The target is the VWFD domain of Mucin-6 from Gallus gallus.

Target sequence: GRCSLEGGSFVTTFDSRSYRFHGVCTYILMKSSSLPHNGTLMAIYEKSGYSHSETSLSAIIYLSTKDKIVISQNELLTDDDELKRLPYKSGDITIFKQSSMFIQMHTEFGLELVVQTSPVFQAYVKVSAQFQGRTLGLCGNYNGDTTDDFMTSMDITEGTASLFVDSWRAGNCLPAMERETDPCA

Starting minibinder: GRDEYVEPLAAFLRENGYEDTAELLRQLSDRQAERVLRAYLEAAAEGGDEEALRRLNREVVYQFAFTRD

Computed backbone of the complex, before any changes:
């Protein structure tokens, strides 16, 4: 299964459903019982211009009880927010430069991440088939059905992207729904 | 040949700031590059230049990072 986070806050889920949102927060991108050590993949979106619709991806976080990994513009931060050189290895996780503008995180548990840092910060997630039906978050539930990809953290399927995305916030921030309805932002 | 479409697509990527992706495209196998072209043409037929650019970049990354041809 493949999930992408592109440009103007575009997301394509593991079930190939595409949507856009304009939130500024840390969001749960993917969580799954199939990730070891209670692992969670998260994404940070920030304001990139004057309009509320000008938001973009700025970092990817993988967090578990064993590892903290933050990939941002040409930087890798781990444990205690210390900058690390690439290649970096911690147990089942290897992080390396695929090219000057591509950082790849390989894992032995079926999660792959590629971060493209230029010209815009974008991310691409691949998960092995063992994750089918076992994911939640912005990348959807990976069950082959696009009609329920907007399942919230409360197990409610929403009809709009902003309500769905707001349910997966991992920080204290303004709801995306309010940002999209504010005529001055 | 392959240069008939790879070089124009690489130029399109470079013109839009995707220089590293353009270089990756040139490194793909013939089969990988054909998949990139097909994905690009499908997106260009359905949408505008911005969507086609996103699809092109995405498919190059997918083929380079996630495919073993």
């Amino acid at each position: 299964g493949r999930c992408s986070l592109e440009g103007g806050s575009f997301v394509t889920t593991f079930d190939s459903r595409s949507y856009r949102f304009h939130g500024v927060c840390t969001y749960i991108l993917m969580k799954s019982s199939s990730l070891p050590h209670n692992g969670t993949l998260m994404a940070i979106y920030e304001k990139s211009g004057y309009s509320h619709s000008e938001t973009s991806l700025s970092a990817i976080i993988y967090l578990s009880t064993k590892d903290k990994i933050v990939i941002s513009q040409n930087e890798l931060l781990t444990d205690d927010d210390e900058l690390k050189r690439l290649p970096y290895k911690s147990g089942d996780i290897t992080i390396f430069k695929q090219s000057s503008m591509f950082i790849q995180m390989h894992t032995e548990f079926g999660l792959e991440l590629v971060v493209q840092t230029s010209p815009v910060f974008q991310a691409y997630v691949k998960v092995s088939a063992q994750f089918q039906g076992r994911t939640l978050g912005l990348c959807g539930n990976y069950n082959g059905d696009t009609t329920d990809d907007f399942m919230t953290s409360m197990d409610i399927t929403e009809g709009t992207a902003s309500l769905f995305v707001d349910s997966w916030r991992a920080g204290n921030c303004l709801p995306a729904m309010e940002r999209e309805t504010d005529p001055c932002a | 040949g392959r240069d008939e479409y790879v070089e124009p697509l690489a130029a399109f990527l470079r013109e839009n700031g995707y220089e590293d992706t353009a270089e990756l495209l040139r490194q793909l196998s013939d089969r990988q590059a054909e998949r990139v072209l097909r994905a690009y043409l499908e997106a260009a037929a359905e949408g505008g230049d911005e969507e086609a650019l996103r699809r092109l970049n995405r498919e190059v990354v997918y083929q380079f990072a996630f495919t073993r041809d």

All structures here are computed, and the effect of each change is inferred from those predictions rather than measured.

The first mutant is N57F, made on the starting design, our initial template. Binder Asn57, in helix 4, hydrogen-bonds to Gln116 and Tyr124 on the target's strands. When we examine predicted binding, the result is a large loss, and the model no longer places the binder reliably. A phenyl ring cannot replace those hydrogen bonds, and its bulk may be hard to accommodate.

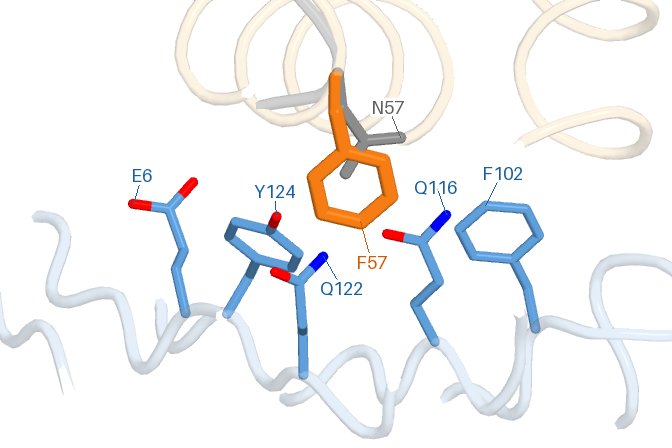
N57F laid onto the template's pose near target Gln116 and Tyr124, with the old side chain gray, the new one orange and target residues blue. The close-ups each come from a single predicted structure, whose polar contacts are dashed; the text counts only contacts that most of the models share.

Next comes L24R/R58Q. Leu24, in binder helix 2, rests on target Phe102, while Arg58 in helix 4 lies against target Tyr124 and forms a salt bridge with Glu6. The pair is expected to leave the complex about as strong as before, so the template stays. Arg24 hydrogen-bonds to target Ser99 and the Gln98 backbone, and Gln58 to Arg2, Ser4 and Glu6. Binder Arg54 takes over the salt bridge, so the new interactions may simply balance the lost ones.

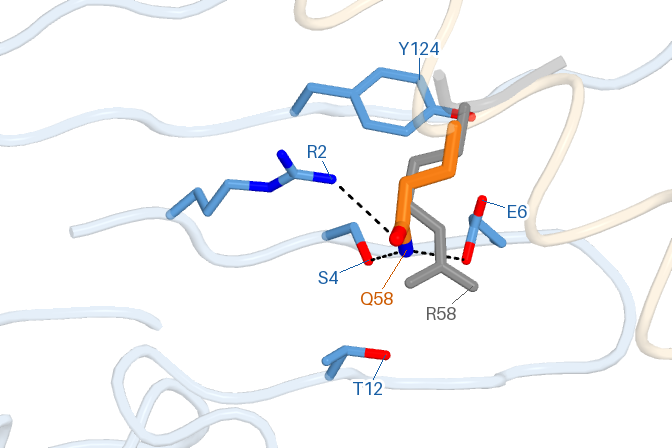
R58Q with target Arg2, Ser4, Glu6 and Tyr124.

L24M changes only the leucine that meets target Phe102. This binder is predicted to stick far better than the template, and becomes the new template. Met24 touches the same ring, while nearby binder Asp20 gains contact with target Ser99 and a hydrogen bond to the Ser100 backbone. Methionine is hydrophobic but unbranched and flexible, and may let helix 2 settle more comfortably.

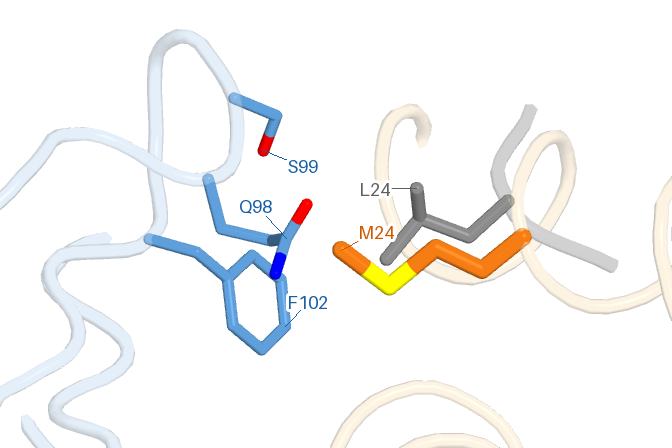
L24M with target Gln98, Ser99 and Phe102.

N57Q/F66L alters the asparagine bonded to target Gln116 and Tyr124, along with binder Phe66, which spreads over target Glu112, Val114 and Tyr124 through Lys126 and makes a backbone hydrogen bond to Lys126. With these changes, the binder is predicted to grip far more loosely, and its placement becomes uncertain. Glutamine keeps the amide but may overreach its partners, while leucine covers less surface than phenylalanine. Either could be responsible.

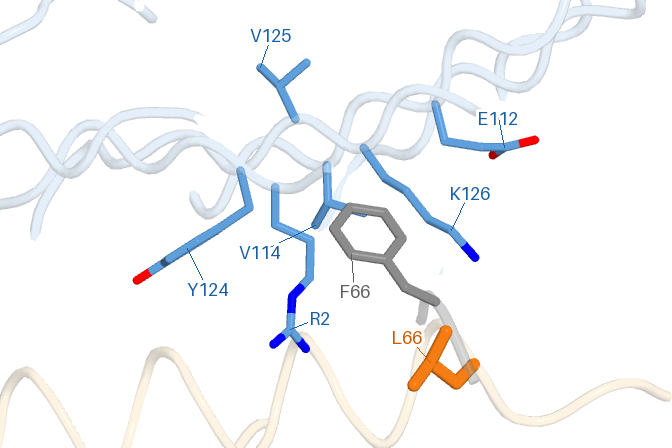
F66L laid onto the template's pose near target Val114, Tyr124 and Lys126.

Now consider R54K/N57L, in helix 4, where Arg54 lies against target Glu6 and Phe10 and Asn57 bonds to Gln116 and Tyr124. It hurts predicted binding badly, leaving no trustworthy docking. Lysine preserves the positive charge, whereas leucine resembles asparagine in size but has no side-chain hydrogen bonding. I suspect the leucine, given N57F, though the two changes cannot be separated.

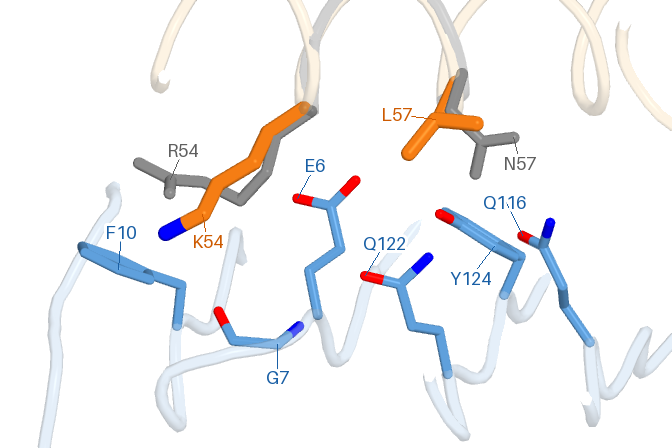
R54K/N57L laid onto the template's pose near target Glu6, Phe10, Gln116 and Tyr124.

R68K falls in the binder's C-terminal loop, where Arg68 makes no lasting contact with the target. In predicted binding, the result is parity with the template, which we keep. Lys68 does not engage the target either, so there is probably little at stake in exchanging one positive residue for another here.

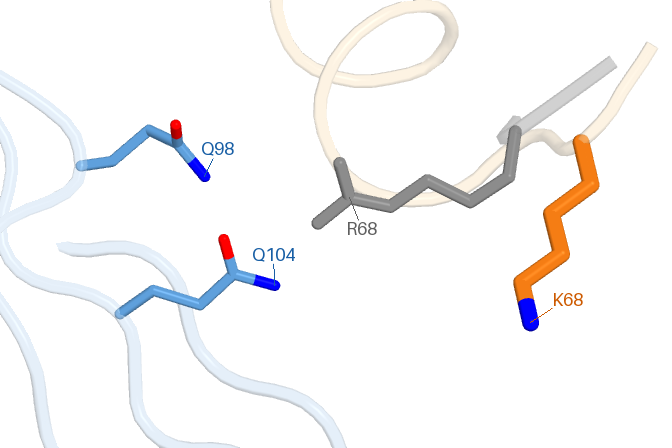
R68K with target Gln98 and Gln104.

R54F replaces the binder arginine beside target Glu6 and Phe10. This change is expected to weaken the complex. Phe54 still touches Glu6 and reaches Gln122, but loses Phe10, so offering that ring an aromatic partner does not produce a pairing. Removing a positive charge near the glutamate probably costs something as well.

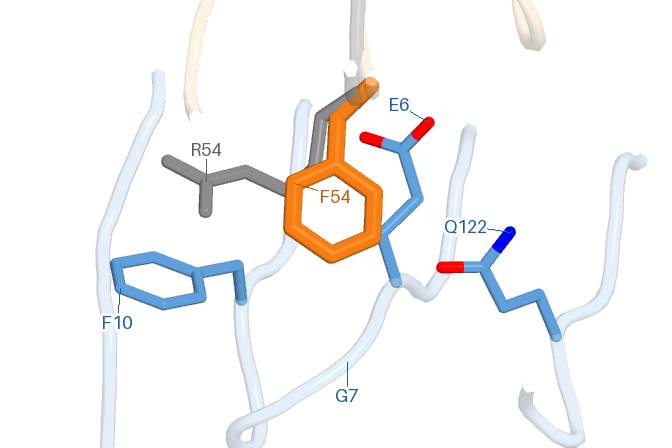
R54F with target Glu6, Phe10 and Gln122.

D49E/A65F makes two changes in helix 4. Asp49 has no persistent target contact, and Ala65 only grazes target Gln104 and Val114. The binder bearing both is predicted to stick better, and takes over as the template. Glu49 remains out of contact, but Phe65 spans target Gln98, Phe102, Gln104 and Val114. A few contacts from binder Asp20, Val61 and Phe64 fade. The ring likely fills space that alanine left empty, although Glu49 could contribute indirectly.

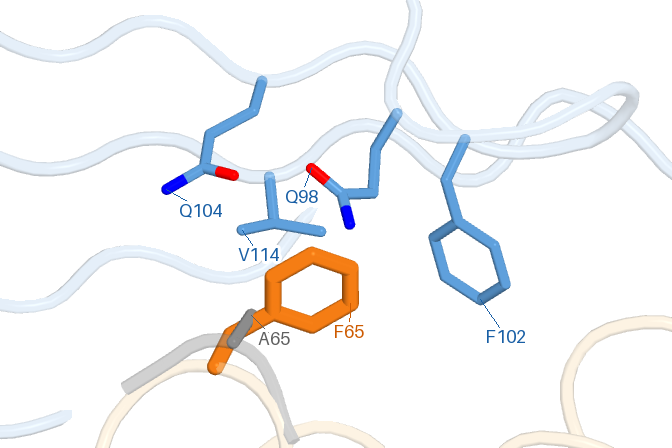
A65F with target Gln98, Phe102, Gln104 and Val114.

Y62H/F65H changes that new phenylalanine together with binder Tyr62, which rests against target Arg2 and Tyr124. Once both are histidine, the modelled grip is far looser than the template's. His62 keeps Arg2 but loses Tyr124, and His65 keeps Gln98 and Val114 but loses Phe102 and Gln104. The smaller, more polar rings each give up an aromatic partner, which plausibly explains the drop.

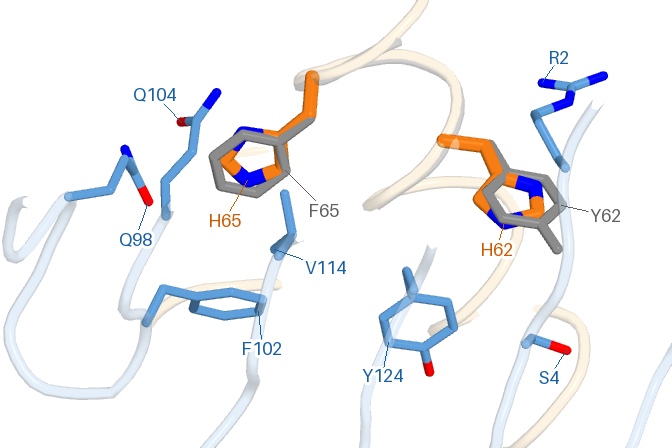
Y62H/F65H with target Arg2, Phe102, Val114 and Tyr124.

Take Y18W/N57H next. Tyr18, in the binder loop before helix 2, leans on target Gln116 and Pro119, close to Asn57's bonds with Gln116 and Tyr124. The pair hurts predicted binding. His57 retains those bonds and Trp18 extends to target Val120 and Gln122, yet binder Asp20 loses its hydrogen bonds to Ser99 and Ser100. The larger side chains may shift the binder enough to disturb helix 2, outweighing contacts gained by binder Arg58 and Phe66.

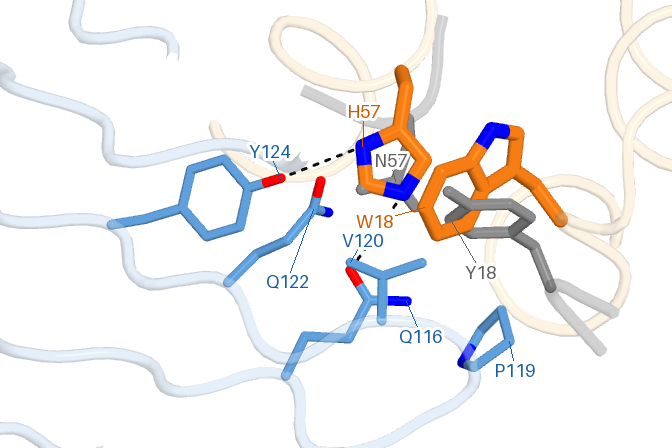
Y18W/N57H with target Gln116, Pro119, Val120 and Tyr124.

R58F/Y62W replaces two binder residues that touch target Tyr124, with Arg58 also salt-bridged to Glu6 and Tyr62 touching Arg2. For predicted binding, the result is a large loss. Phe58 keeps Glu6 and Tyr124 as neighbors and adds Ser4, while Trp62 leaves Tyr124 for Val125 and Lys126. Binder Tyr18 and Thr21 lose hold of target Gln116. New salt bridges, from binder Arg54 to Glu6 and binder Glu59 to Arg2, apparently cannot make up for a poorer fit.

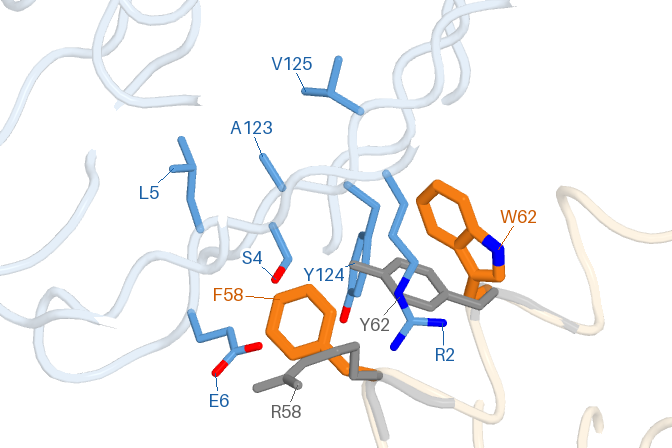
R58F/Y62W with target Arg2, Glu6, Tyr124 and Val125.

In G17W/R54W, tryptophans replace binder Gly17, a loop residue that just brushes target Met101 and Pro119, and Arg54, beside Glu6 and Phe10. The complex is expected to be far weaker, and no dependable arrangement emerges. As with R54F, the positive charge near Glu6 is gone. The loop may also need glycine's backbone freedom, but this mutant cannot tell us that on its own.

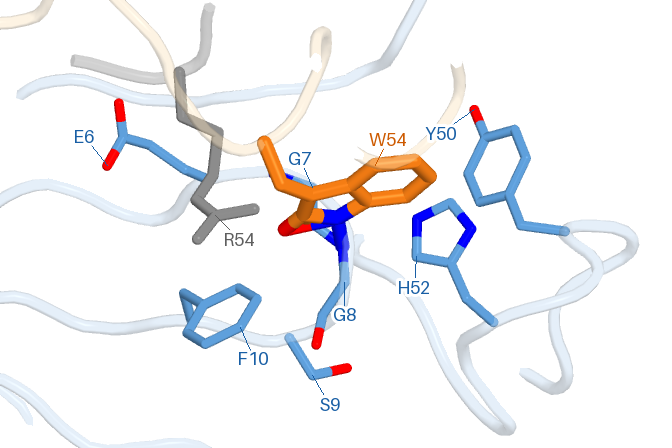
R54W with target Glu6, Gly7 and Phe10.

Y62R/F65R returns to the binder rings covering target Arg2 and Tyr124, and Gln98, Phe102, Gln104 and Val114, respectively. This binder is predicted to stick far worse than the template, and the model cannot settle on where it sits. Arg62 would bring like charge toward target Arg2, and Arg65 would put a charge against hydrophobic Phe102 and Val114. Both seem poor substitutes for aromatic packing.

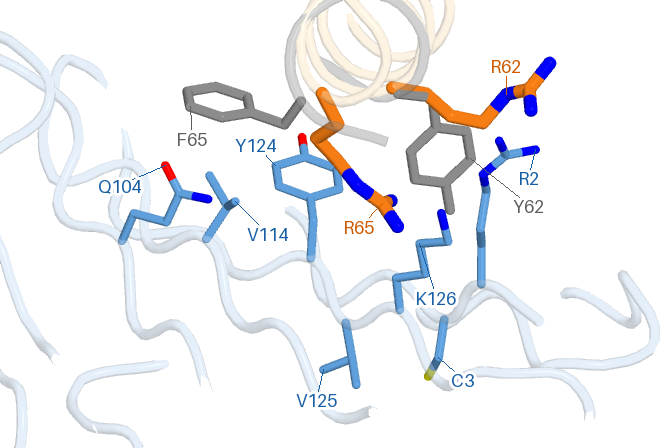
Y62R/F65R laid onto the template's pose near target Arg2, Val114 and Tyr124.

M24N/F64L changes the binder methionine on target Phe102 and a helix 4 phenylalanine that now only skims target Gln98. With both in place, the binder is expected to grip more loosely. Asn24 hardly reaches Phe102, and Leu64 makes no consistent contact. Binder Arg58 gains hydrogen bonds, but Asp20 loses its bond to the target Ser100 backbone and Phe65 loses Gln104. Since Phe64 touched so little, the short, polar asparagine is the likelier cause.

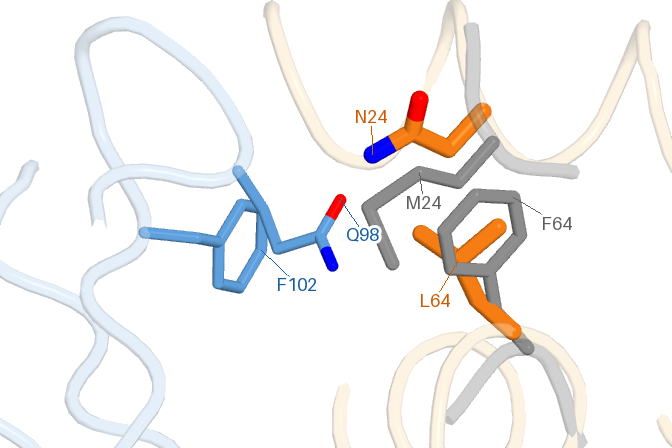
M24N/F64L with target Gln98 and Phe102.

That brings us to G17V/D20M. Gly17 is at the fringe of the interface, while Asp20, in helix 2, hydrogen-bonds to target Ser99 and Ser100 and the backbone of Ser100 and Met101, and nestles against Met101 and Phe102. The pair hurts predicted binding severely, leaving the binder's position in doubt. Methionine cannot reproduce the carboxylate's hydrogen bonds, and a branched valine may strain the binder's loop.

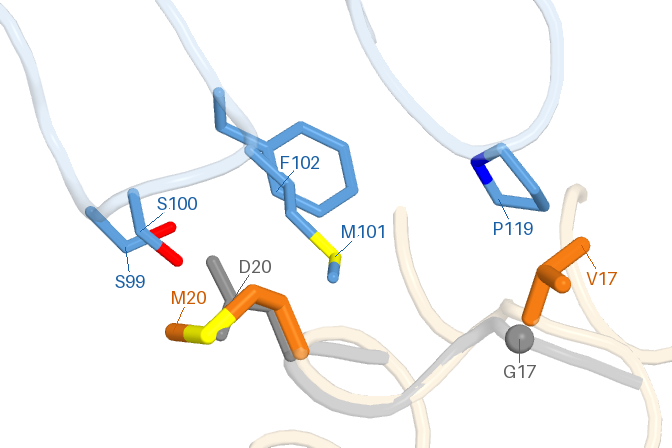
G17V/D20M laid onto the template's pose near target Ser99, Ser100, Met101 and Pro119.

D20E lengthens the binder side chain that holds this stretch of target, Ser99 through Phe102. Predicted binding comes out level with the template, so Asp20 stays. Glu20 makes the same hydrogen bonds and adds some packing against Ser100. The site seems to tolerate an extra methylene when the carboxylate is kept.

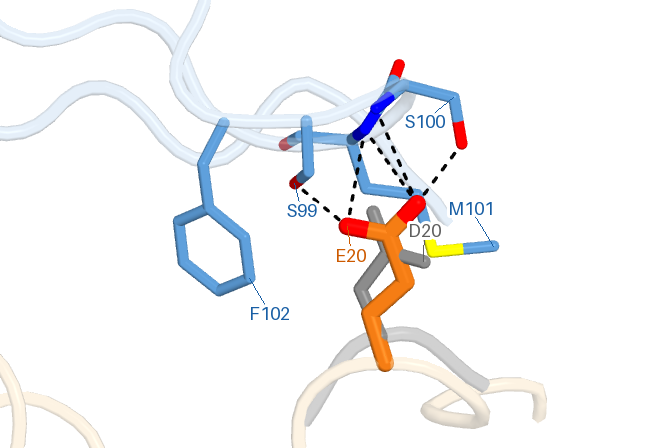
D20E with target Ser99, Ser100, Met101 and Phe102.

G17I/D20V again replaces the binder glycine near target Pro119 and the aspartate bonded around Ser100. It is expected to weaken the complex greatly. Ile17 scarcely meets Pro119, and Val20 still touches Met101 and Phe102 but makes none of the hydrogen bonds. Binder Tyr18 and Thr21 lose their target contacts, and binder Arg55 comes close to the like-charged target Arg2. Losing the carboxylate, the glycine or both seems to unseat this end of the binder.

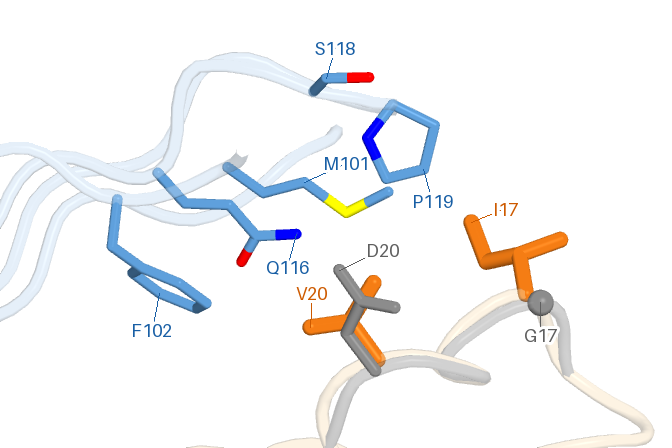
G17I/D20V near target Met101, Phe102, Gln116 and Pro119, with the old binder laid onto the new pose.

R54H/F65M alters the binder arginine next to target Glu6 and Phe10, and the ring over Gln98, Phe102, Gln104 and Val114. The mutant is predicted to stick far worse than the template, with no reliable placement. Histidine is shorter than arginine and mostly uncharged, and methionine lacks phenylalanine's broad, flat face. Both may contribute.

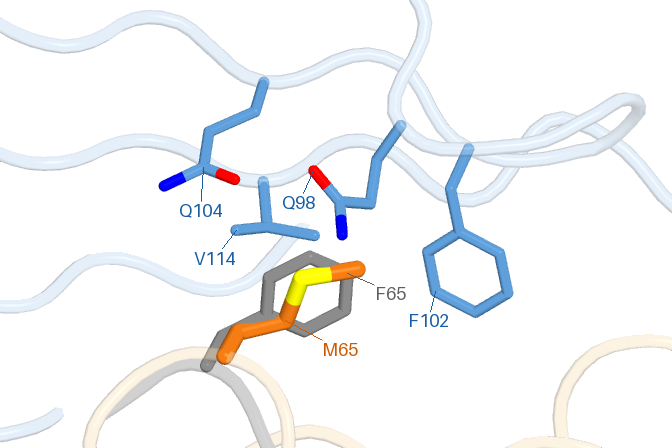
R54H/F65M is shown at position 65, with target Gln98, Phe102, Gln104 and Val114.

The best design overall carries L24M/D49E/A65F. It is predicted to bind far better than the starting design, with a confidently modelled interface.

Final sequence: GRDEYVEPLAAFLRENGYEDTAEMLRQLSDRQAERVLRAYLEAAAEGGEEEALRRLNREVVYQFFFTRD

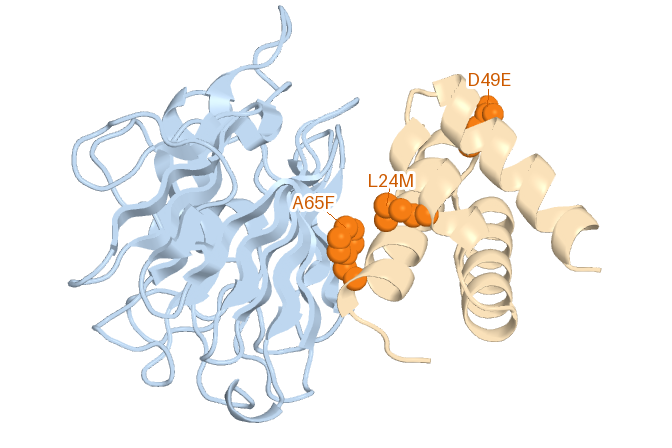
The final complex, with the target pale blue, the binder pale orange and side chains that differ from the start as orange spheres.

For this target, the predictions favor hydrophobic cover on the strand surface around Phe102, Val114 and Tyr124, held in place by polar contacts. Binder Met24 against Phe102 is the clearest gain, since it is tested alone. Phe65 probably adds to it, with binder Val61, Tyr62 and Phe66 completing the cover. Mutants with histidine or arginine at 62 and 65 fare poorly, though always as double changes.

On the polar side, the predictions favor aspartate or glutamate at binder position 20 for target Ser99 through Met101, and asparagine at 57 for target Gln116 and Tyr124, with binder Tyr18 and Thr21 also holding Gln116. Arginine is the best-supported choice at binder position 54, near target Glu6. Binder Arg58 supplies the salt bridge, although glutamine is tolerated there alongside L24R, and position 68 accepts lysine.

Avoid trading those polar side chains for hydrophobic ones, and be wary of replacing binder Gly17, even though it is never changed alone. Extra bulk appears useful where there is room, as at position 65, but every mutant introducing a tryptophan is predicted to bind less well.